# Fitting a minibinder around a tryptophan on a HAD family hydrolase

A tryptophan near the C-terminus of the target, a HAD family hydrolase from Rhizobiaceae, offered its broad ring to a 76-residue helical minibinder. Every structure and binding effect here is a computed estimate, presumably reasonable but never measured.

Target sequence: MTGIDLIIFDCDGVLVDSEIIASEVEAGLLTEAGYPISIEEMSERFSGMTWRDTLLAVEKEASIPLSASLIDKVDAILDVRLARDVKIIEGVRPALMQLTLPHCICSNSTSQRLAMMLGKVGIRDHFGKHIYSARDLGPDRVKPKPDIFLHGAAQFGVDPARVLVIEDSVHGIHGARAAGMRVVGFTGGSHTFAAHADKLTEAGAETVISRMAALPGVIAALAEWSESMTA

Starting binder: SLKQEYLAQFRDLYLEATDPALKRQIQEAALDLVAGAYALAPSGLSQGEKNRRTRRSAERALRKVRADARRVRRLN

Backbone model:
Amino acid sequence: MTGIDLIIFDCDGVLVDSEIIASEVEAGLLTEAGYPISIEEMSERFSGMTWRDTLLAVEKEASIPLSASLIDKVDAILDVRLARDVKIIEGVRPALMQLTLPHCICSNSTSQRLAMMLGKVGIRDHFGKHIYSARDLGPDRVKPKPDIFLHGAAQFGVDPARVLVIEDSVHGIHGARAAGMRVVGFTGGSHTFAAHADKLTEAGAETVISRMAALPGVIAALAEWSESMTA
Amino acid sequence: SLKQEYLAQFRDLYLEATDPALKRQIQEAALDLVAGAYALAPSGLSQGEKNRRTRRSAERALRKVRADARRVRRLN
């Protein structure tokens, strides 16, 4: 009928406003290393890339030898900043309280970081054991690979085709689509940029919302639209 | 209902369209219609005011979809 029996949330940039903090830290480290870059440029150019891949791209482009210690620095700095400054994305609590469908988190962040951030913003207990890190599946199993999404669906015994994923990133949408899942794009994080919604649509998002408050209505709309098409 | 009448129009346009971007646009308009009705349901507005708002937004979306469908047809 509706085709949706499980909602999977990305965490960073969807539930917690962590991506802007990551962009601030990364832009700062690159600038200190001799590659000036703004937070906005960081978000637009390198969104969805690992820090290691970002460093490799900058090193190649600028012919600046970047210290191997930069690879390790970002996580320590970022964890301190997130523990101090991360905030819940606007509208998340009301949206979660309105949901009647089962829901969980699938993220490329470590379980430790997820627990810290979700605890700080006060929604960890709401999700309970249903907080899943791709890092726990293996170092090469992160999004855009579908593994974490398939894992989340398996925990609820739900067919991937009956899952709706909420994602803010191209790589996350690619992972969800590779898993055979439907996707709503989200652009309500502070790290958003002018072309963000268009990139999410091109990546395979069925629709894009800019406010989490719109989520309950969009779920209802997707169900009614699906039903009208089977007439 | 007024919502269901418009939803049927968007469905017909969607099934007729062959251009992927146009199909996405039609689906987006249909999703906006249903989500908008969902948002209006708990409001204190009269049913007449709810219908007027629904009609206004749906008609605007239909005009845009139909105009864009004509542009796409020029390329065929």

That tryptophan, target W225, was surrounded by L7 and Y14 from the binder's first helix and Q27, A30 and L31 from its second. Nearby on the target lay small residues such as G217 and A221, and the acids E206 and E224. Each variant was made from the running best, initially the starting binder, and all changes refer to binder positions.

## 1. Y14K+L15D

In the first helix, Y14 rested against target W225 and M229, and L15 against M229. Y14K+L15D was predicted to be a large setback. The variant could not be placed reliably on the target, perhaps because two charged side chains made poor covers for a nonpolar patch.

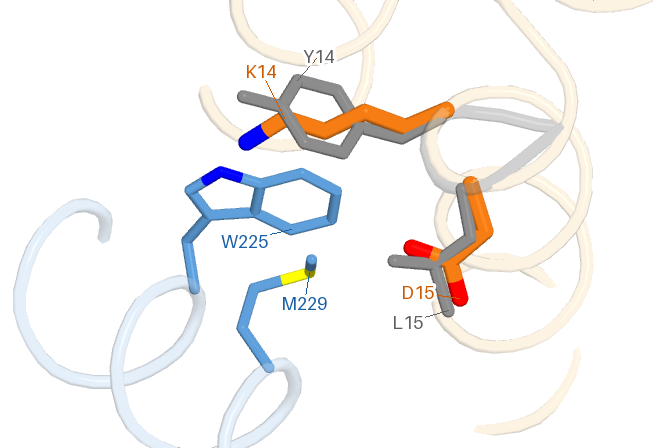
Y14K+L15D, overlaid on the earlier pose near target W225 and M229, with old side chains gray, new ones orange and target residues blue. The close-ups each come from a single predicted structure, whose polar contacts are dashed; the text follows the consensus of the predictions, so the two can differ.

## 2. R11N+L31F

R11 in the first helix lay against target M229, while L31 in the second nestled among target T207, A221, L222 and W225. What followed from R11N+L31F was severe impairment of predicted binding. No dependable pose emerged. A rigid phenyl ring may have crowded the leucine's niche, or asparagine may have lacked arginine's reach.

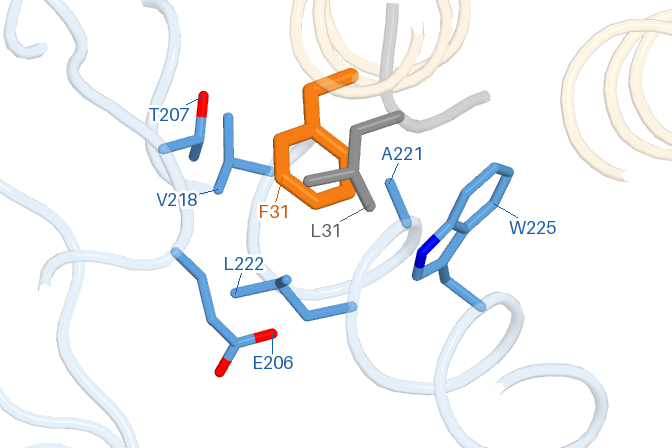
L31F among target T207, A221, L222 and W225.

## 3. L7M+Q27N

L7 touched target W225 and S228, and Q27 both leaned on W225 and hydrogen-bonded to it. The binder carrying L7M+Q27N fell far short of the running best in modelled binding. Its placement was uncertain. Although both changes look conservative, a shorter amide can miss its partner, and methionine fills space differently from branched leucine.

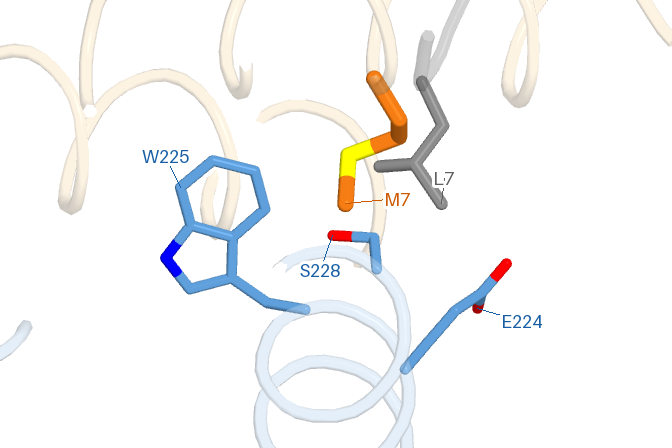
L7M beside target E224, W225 and S228.

## 4. Y14K+L15G

Y14 and L15 together covered target M229, with Y14 also reaching W225. Set against the running best, the variant was predicted to bind much more weakly. It had no clear pose. Removing the two large side chains, as in the first variant, plausibly stripped away packing, and glycine can also loosen a helix.

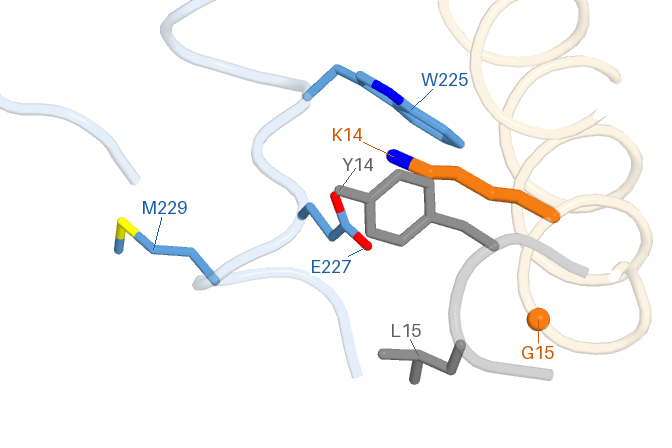
Y14K+L15G near target W225, E227 and M229.

## 5. Q27E+V34L

In the second helix, Q27 hydrogen-bonded to target W225, and V34 sat against target A221 and E224. As for binding, the prediction was about level with the running best, so neither change was kept.

L34 additionally reached W225. E27 retained the hydrogen bond but put negative charge near target E206. Binder Y38 gained contact with A221 and a hydrogen bond to E224, while binder E28 lost its bond to target T207. Gains and losses may have cancelled.

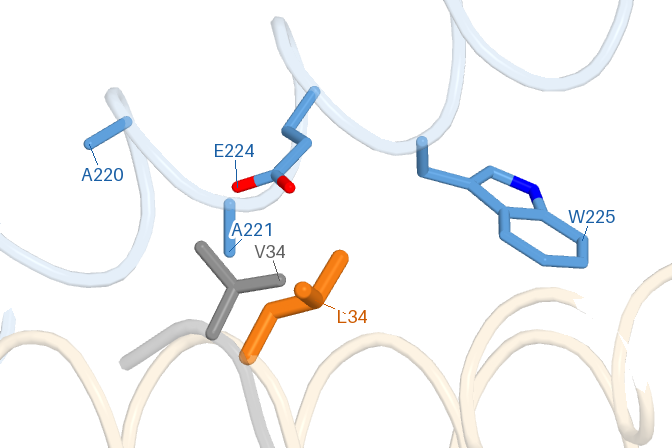
V34L beside target A221, E224 and W225.

## 6. R11D+A30V

R11 contacted target M229, and the methyl group of A30 met target W225. R11D+A30V was likely a major setback, by the prediction. With no trustworthy pose, the cause stayed open: aspartate lacks arginine's long stalk, and valine is bulkier and less comfortable in helices than alanine.

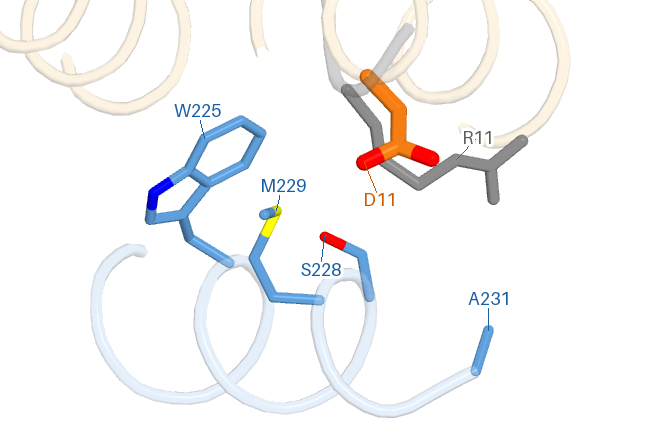
R11D, overlaid on the earlier pose near target W225, S228 and M229.

## 7. R11W+A35V

R11 leaned on target M229, whereas A35 only grazed target G217 and A221. The computed consequence of these changes was greatly impaired binding. No settled arrangement was found. Every replacement of R11 had fared badly, suggesting that its slender, flexible chain suited this edge, though none was tested alone.

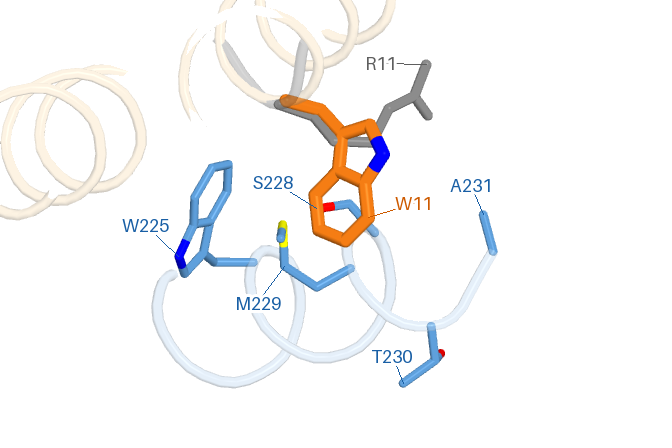
R11W, overlaid on the earlier pose near target S228, M229 and T230.

## 8. Y14F+L31H

Y14 bordered target W225 and M229, and L31 filled the niche by target A221 and L222. With Y14F+L31H, the binder was predicted to underperform the running best badly. Its contacts could not be assigned. Burying polar histidine in a largely nonpolar niche was a plausible cost, though the tyrosine's hydroxyl might also have mattered.

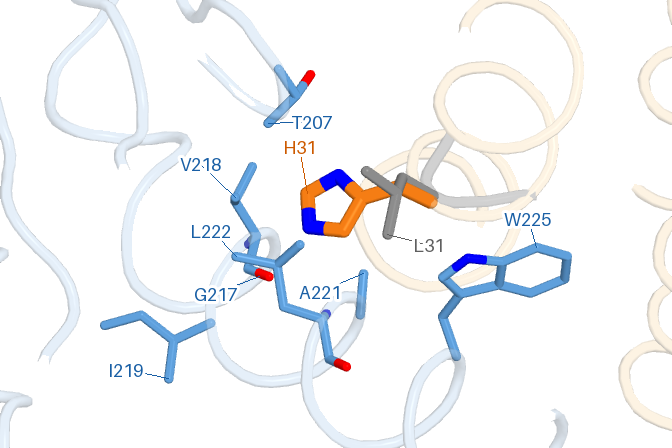
L31H, overlaid on the earlier pose among target T207, A221, L222 and W225.

## 9. L7N+L31W

Both leucines pressed on target W225, from different helices. Compared with the running best, this variant was expected to bind far more weakly. It lacked a reliable pose. Asparagine presumably gave up nonpolar contact, and tryptophan, like the other rings tried at position 31, may not have fitted.

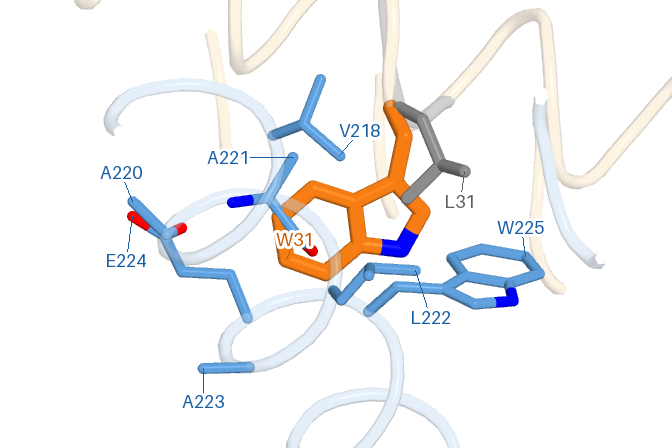
L31W, overlaid on the earlier pose near target A221, L222 and W225.

## 10. Q27K+A35K

Q27 hydrogen-bonded to target W225, and A35 lay just within reach of target G217 and A221. For this pair, the prediction was looser binding. The pose was too uncertain to assign blame, but a charge at position 35 may have been unwelcome on that nonpolar stretch.

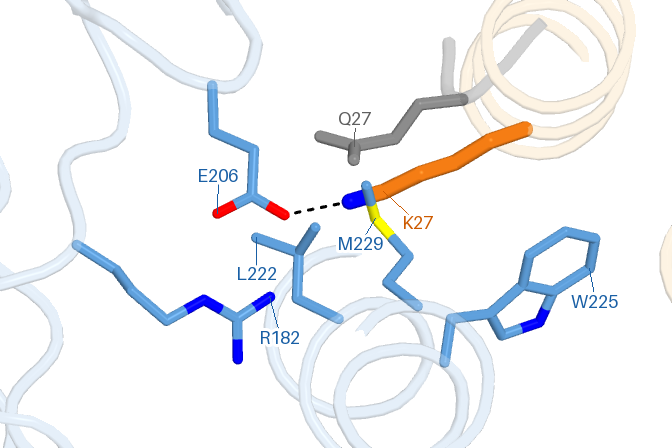
Q27K near target R182, E206 and W225.

## 11. R24M+A30G

In the second helix, R24 had no lasting contact with the target, while A30 sat against target W225. R24M+A30G was a likely setback for modelled binding. M24 found no steady partner either, G30 only brushed W225, and binder E28 lost its hydrogen bond to target T207. Removing alanine's methyl group probably cost packing and helix stability.

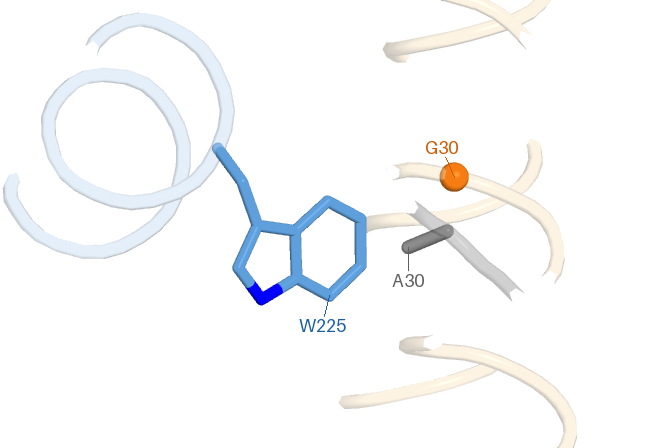
A30G beside target W225.

## 12. F10L+L15M

In the first helix, F10 skimmed target W225 and L15 touched target M229. What followed in the prediction was a steep loss of binding. No firm pose was available to explain why two mild, nonpolar changes cost so much.

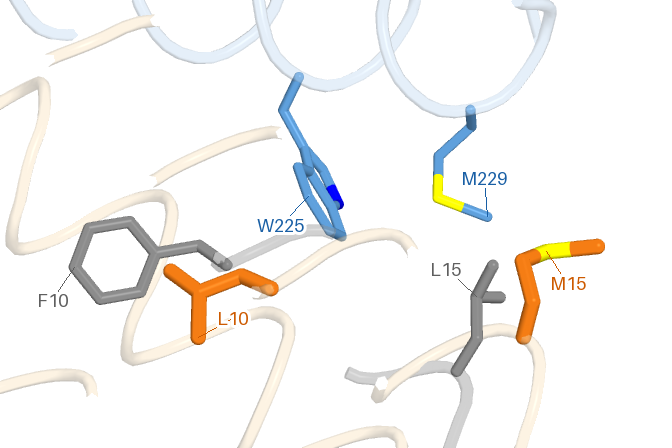
F10L+L15M near target W225 and M229.

## 13. Q27K+N51D

Q27 lay on target W225 and hydrogen-bonded to it, while N51, in the third helix, had no steady target contact. The binder carrying Q27K+N51D far outperformed the running best in predicted binding and took its place.

K27 gave up the hydrogen bond but stayed against W225 and formed a salt bridge with target E206. Binder Q4 also gained a hydrogen bond to target E224. Lysine seemed to suit the spot, offering hydrocarbon to the ring and positive charge to the acid. D51 made no steady contact, but an indirect contribution could not be excluded.

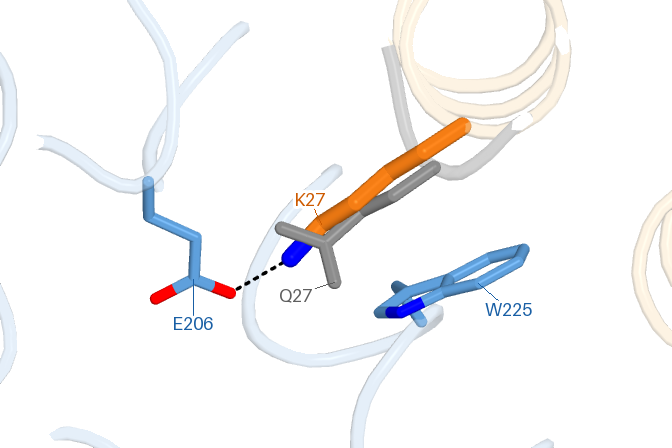
Q27K beside target E206 and W225.

## 14. V34L+A35M

In the new running best, V34 met target A221 and E224, and A35 scarcely reached target G217 and A221. Of the two designs, the variant was predicted to bind tighter, and both changes were carried forward.

L34 extended to target W225 and M35 settled against target V218, although binder L7 lost a contact with E224. The longer nonpolar side chains probably filled spare room along the target helix. V34L had also appeared in a neutral pair, so its own share remained unclear.

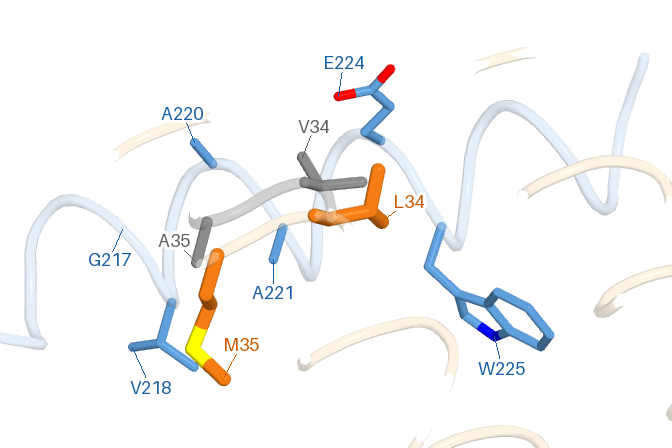
V34L+A35M along target V218, A221, E224 and W225.

## 15. L7I+L34Q

L7 contacted target W225 and S228, and L34 spanned target A221, E224 and W225. Regarding L7I+L34Q, the modelled binding was much looser. No convincing placement remained. Isoleucine branches closer to the backbone and glutamine adds a polar tip, so either could have disturbed the packing around W225.

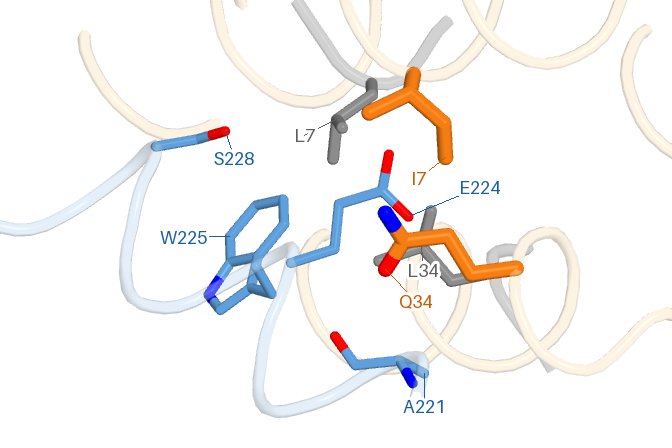
L7I+L34Q near target A221, E224, W225 and S228.

## 16. E28Y+M35F

E28 hydrogen-bonded to target T207, and M35 rested on target V218. E28Y+M35F was computed to be a large setback.

Y28 lay against target T201, E206 and T207, hydrogen-bonding to T201 and the backbone of A205. F35 met target A214 and G217 instead of V218. Binder K27 came near the positive target R182, and binder Y38 exchanged contact with target P216 for A221. The new contacts did not explain the loss, though the bulky rings may have shifted the helix unfavorably.

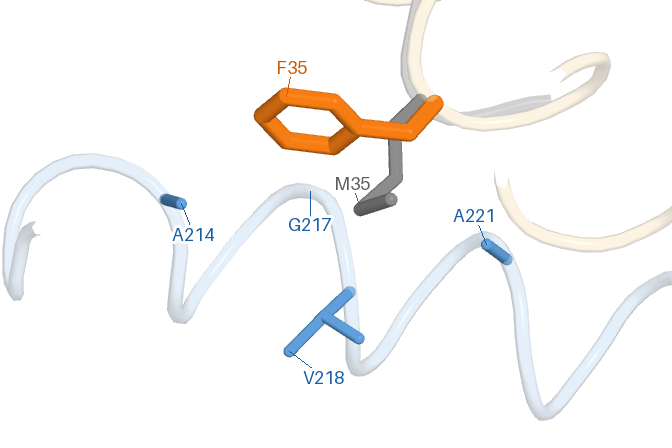
M35F near target A214, G217 and V218.

## 17. E28D+L34Y

E28 reached target T207, while L34 touched target A221, E224 and W225. The predicted result of changing both was heavily impaired binding.

D28 only brushed target E206 and T207. Y34 contacted target A220, A221 and E224 but not W225, and binder K3 lost its salt bridge to E224. Aspartate was probably too short for the hydrogen bond, and tyrosine poorly shaped for leucine's place.

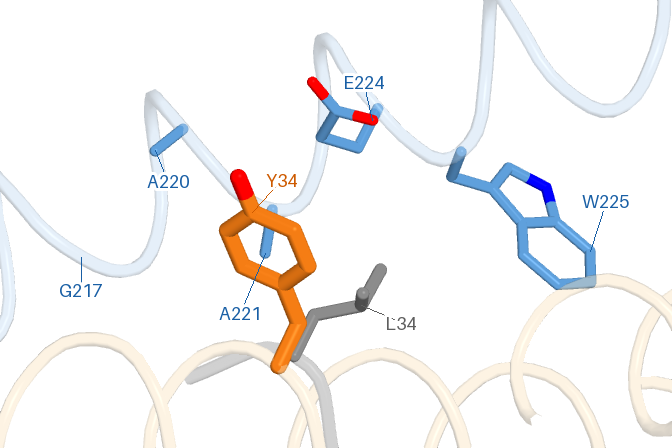
L34Y near target A220, A221, E224 and W225.

## 18. L7F+K27P

L7 lay against target W225 and S228, and K27 touched W225 while pairing with target E206. Carrying L7F+K27P, the binder trailed the running best by a wide margin in expected binding. Its pose was unresolved. Proline cannot form the salt bridge and tends to break helices, while phenylalanine may have crowded W225.

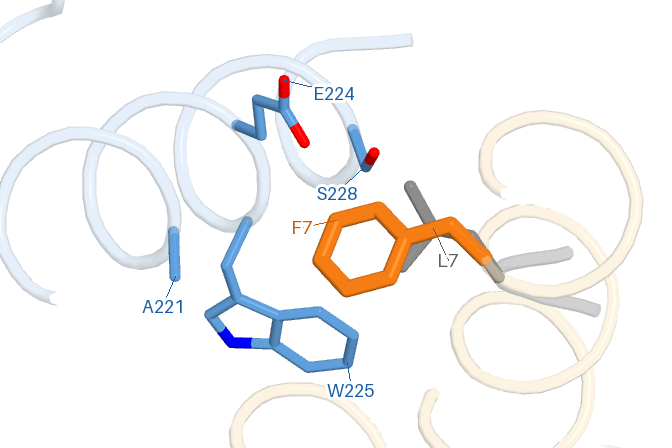
L7F near target E224, W225 and S228.

## What this target wants from a binder

The best design overall carried Q27K+V34L+A35M+N51D. It was predicted to bind far better than the start, with a confidently modelled interface.

Final binder: SLKQEYLAQFRDLYLEATDPALKRQIKEAALDLLMGAYALAPSGLSQGEKDRRTRRSAERALRKVRADARRVRRLN

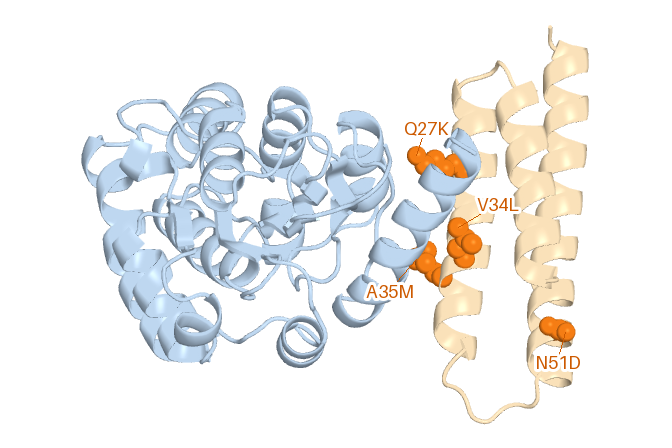
The whole final complex, with the target pale blue, the binder pale orange and side chains that differ from the start as orange spheres.

The predictions favor a close, largely nonpolar collar around target W225, built from binder L7, Y14, A30 and L34. Lysine at position 27 joins that collar and pairs with target E206. Along the second helix, they favor leucine at 31 against target T207, A221 and L222, flexible methionine at 35 against target V218, and Y38 over target P216, G217 and A220.

At the edges, they favor keeping binder K3 paired with target E224, binder E28 bonded to target T207, and binder R11 and L15 against target S228 and M229, respectively.

They disfavor variants with rings at 31, 34 or 35, polar or charged replacements for nonpolar contacts, other side chains at 7 or 11, and glycine or proline in the contact helices. Because the changes always came in pairs, each of these single-position preferences remains an inference.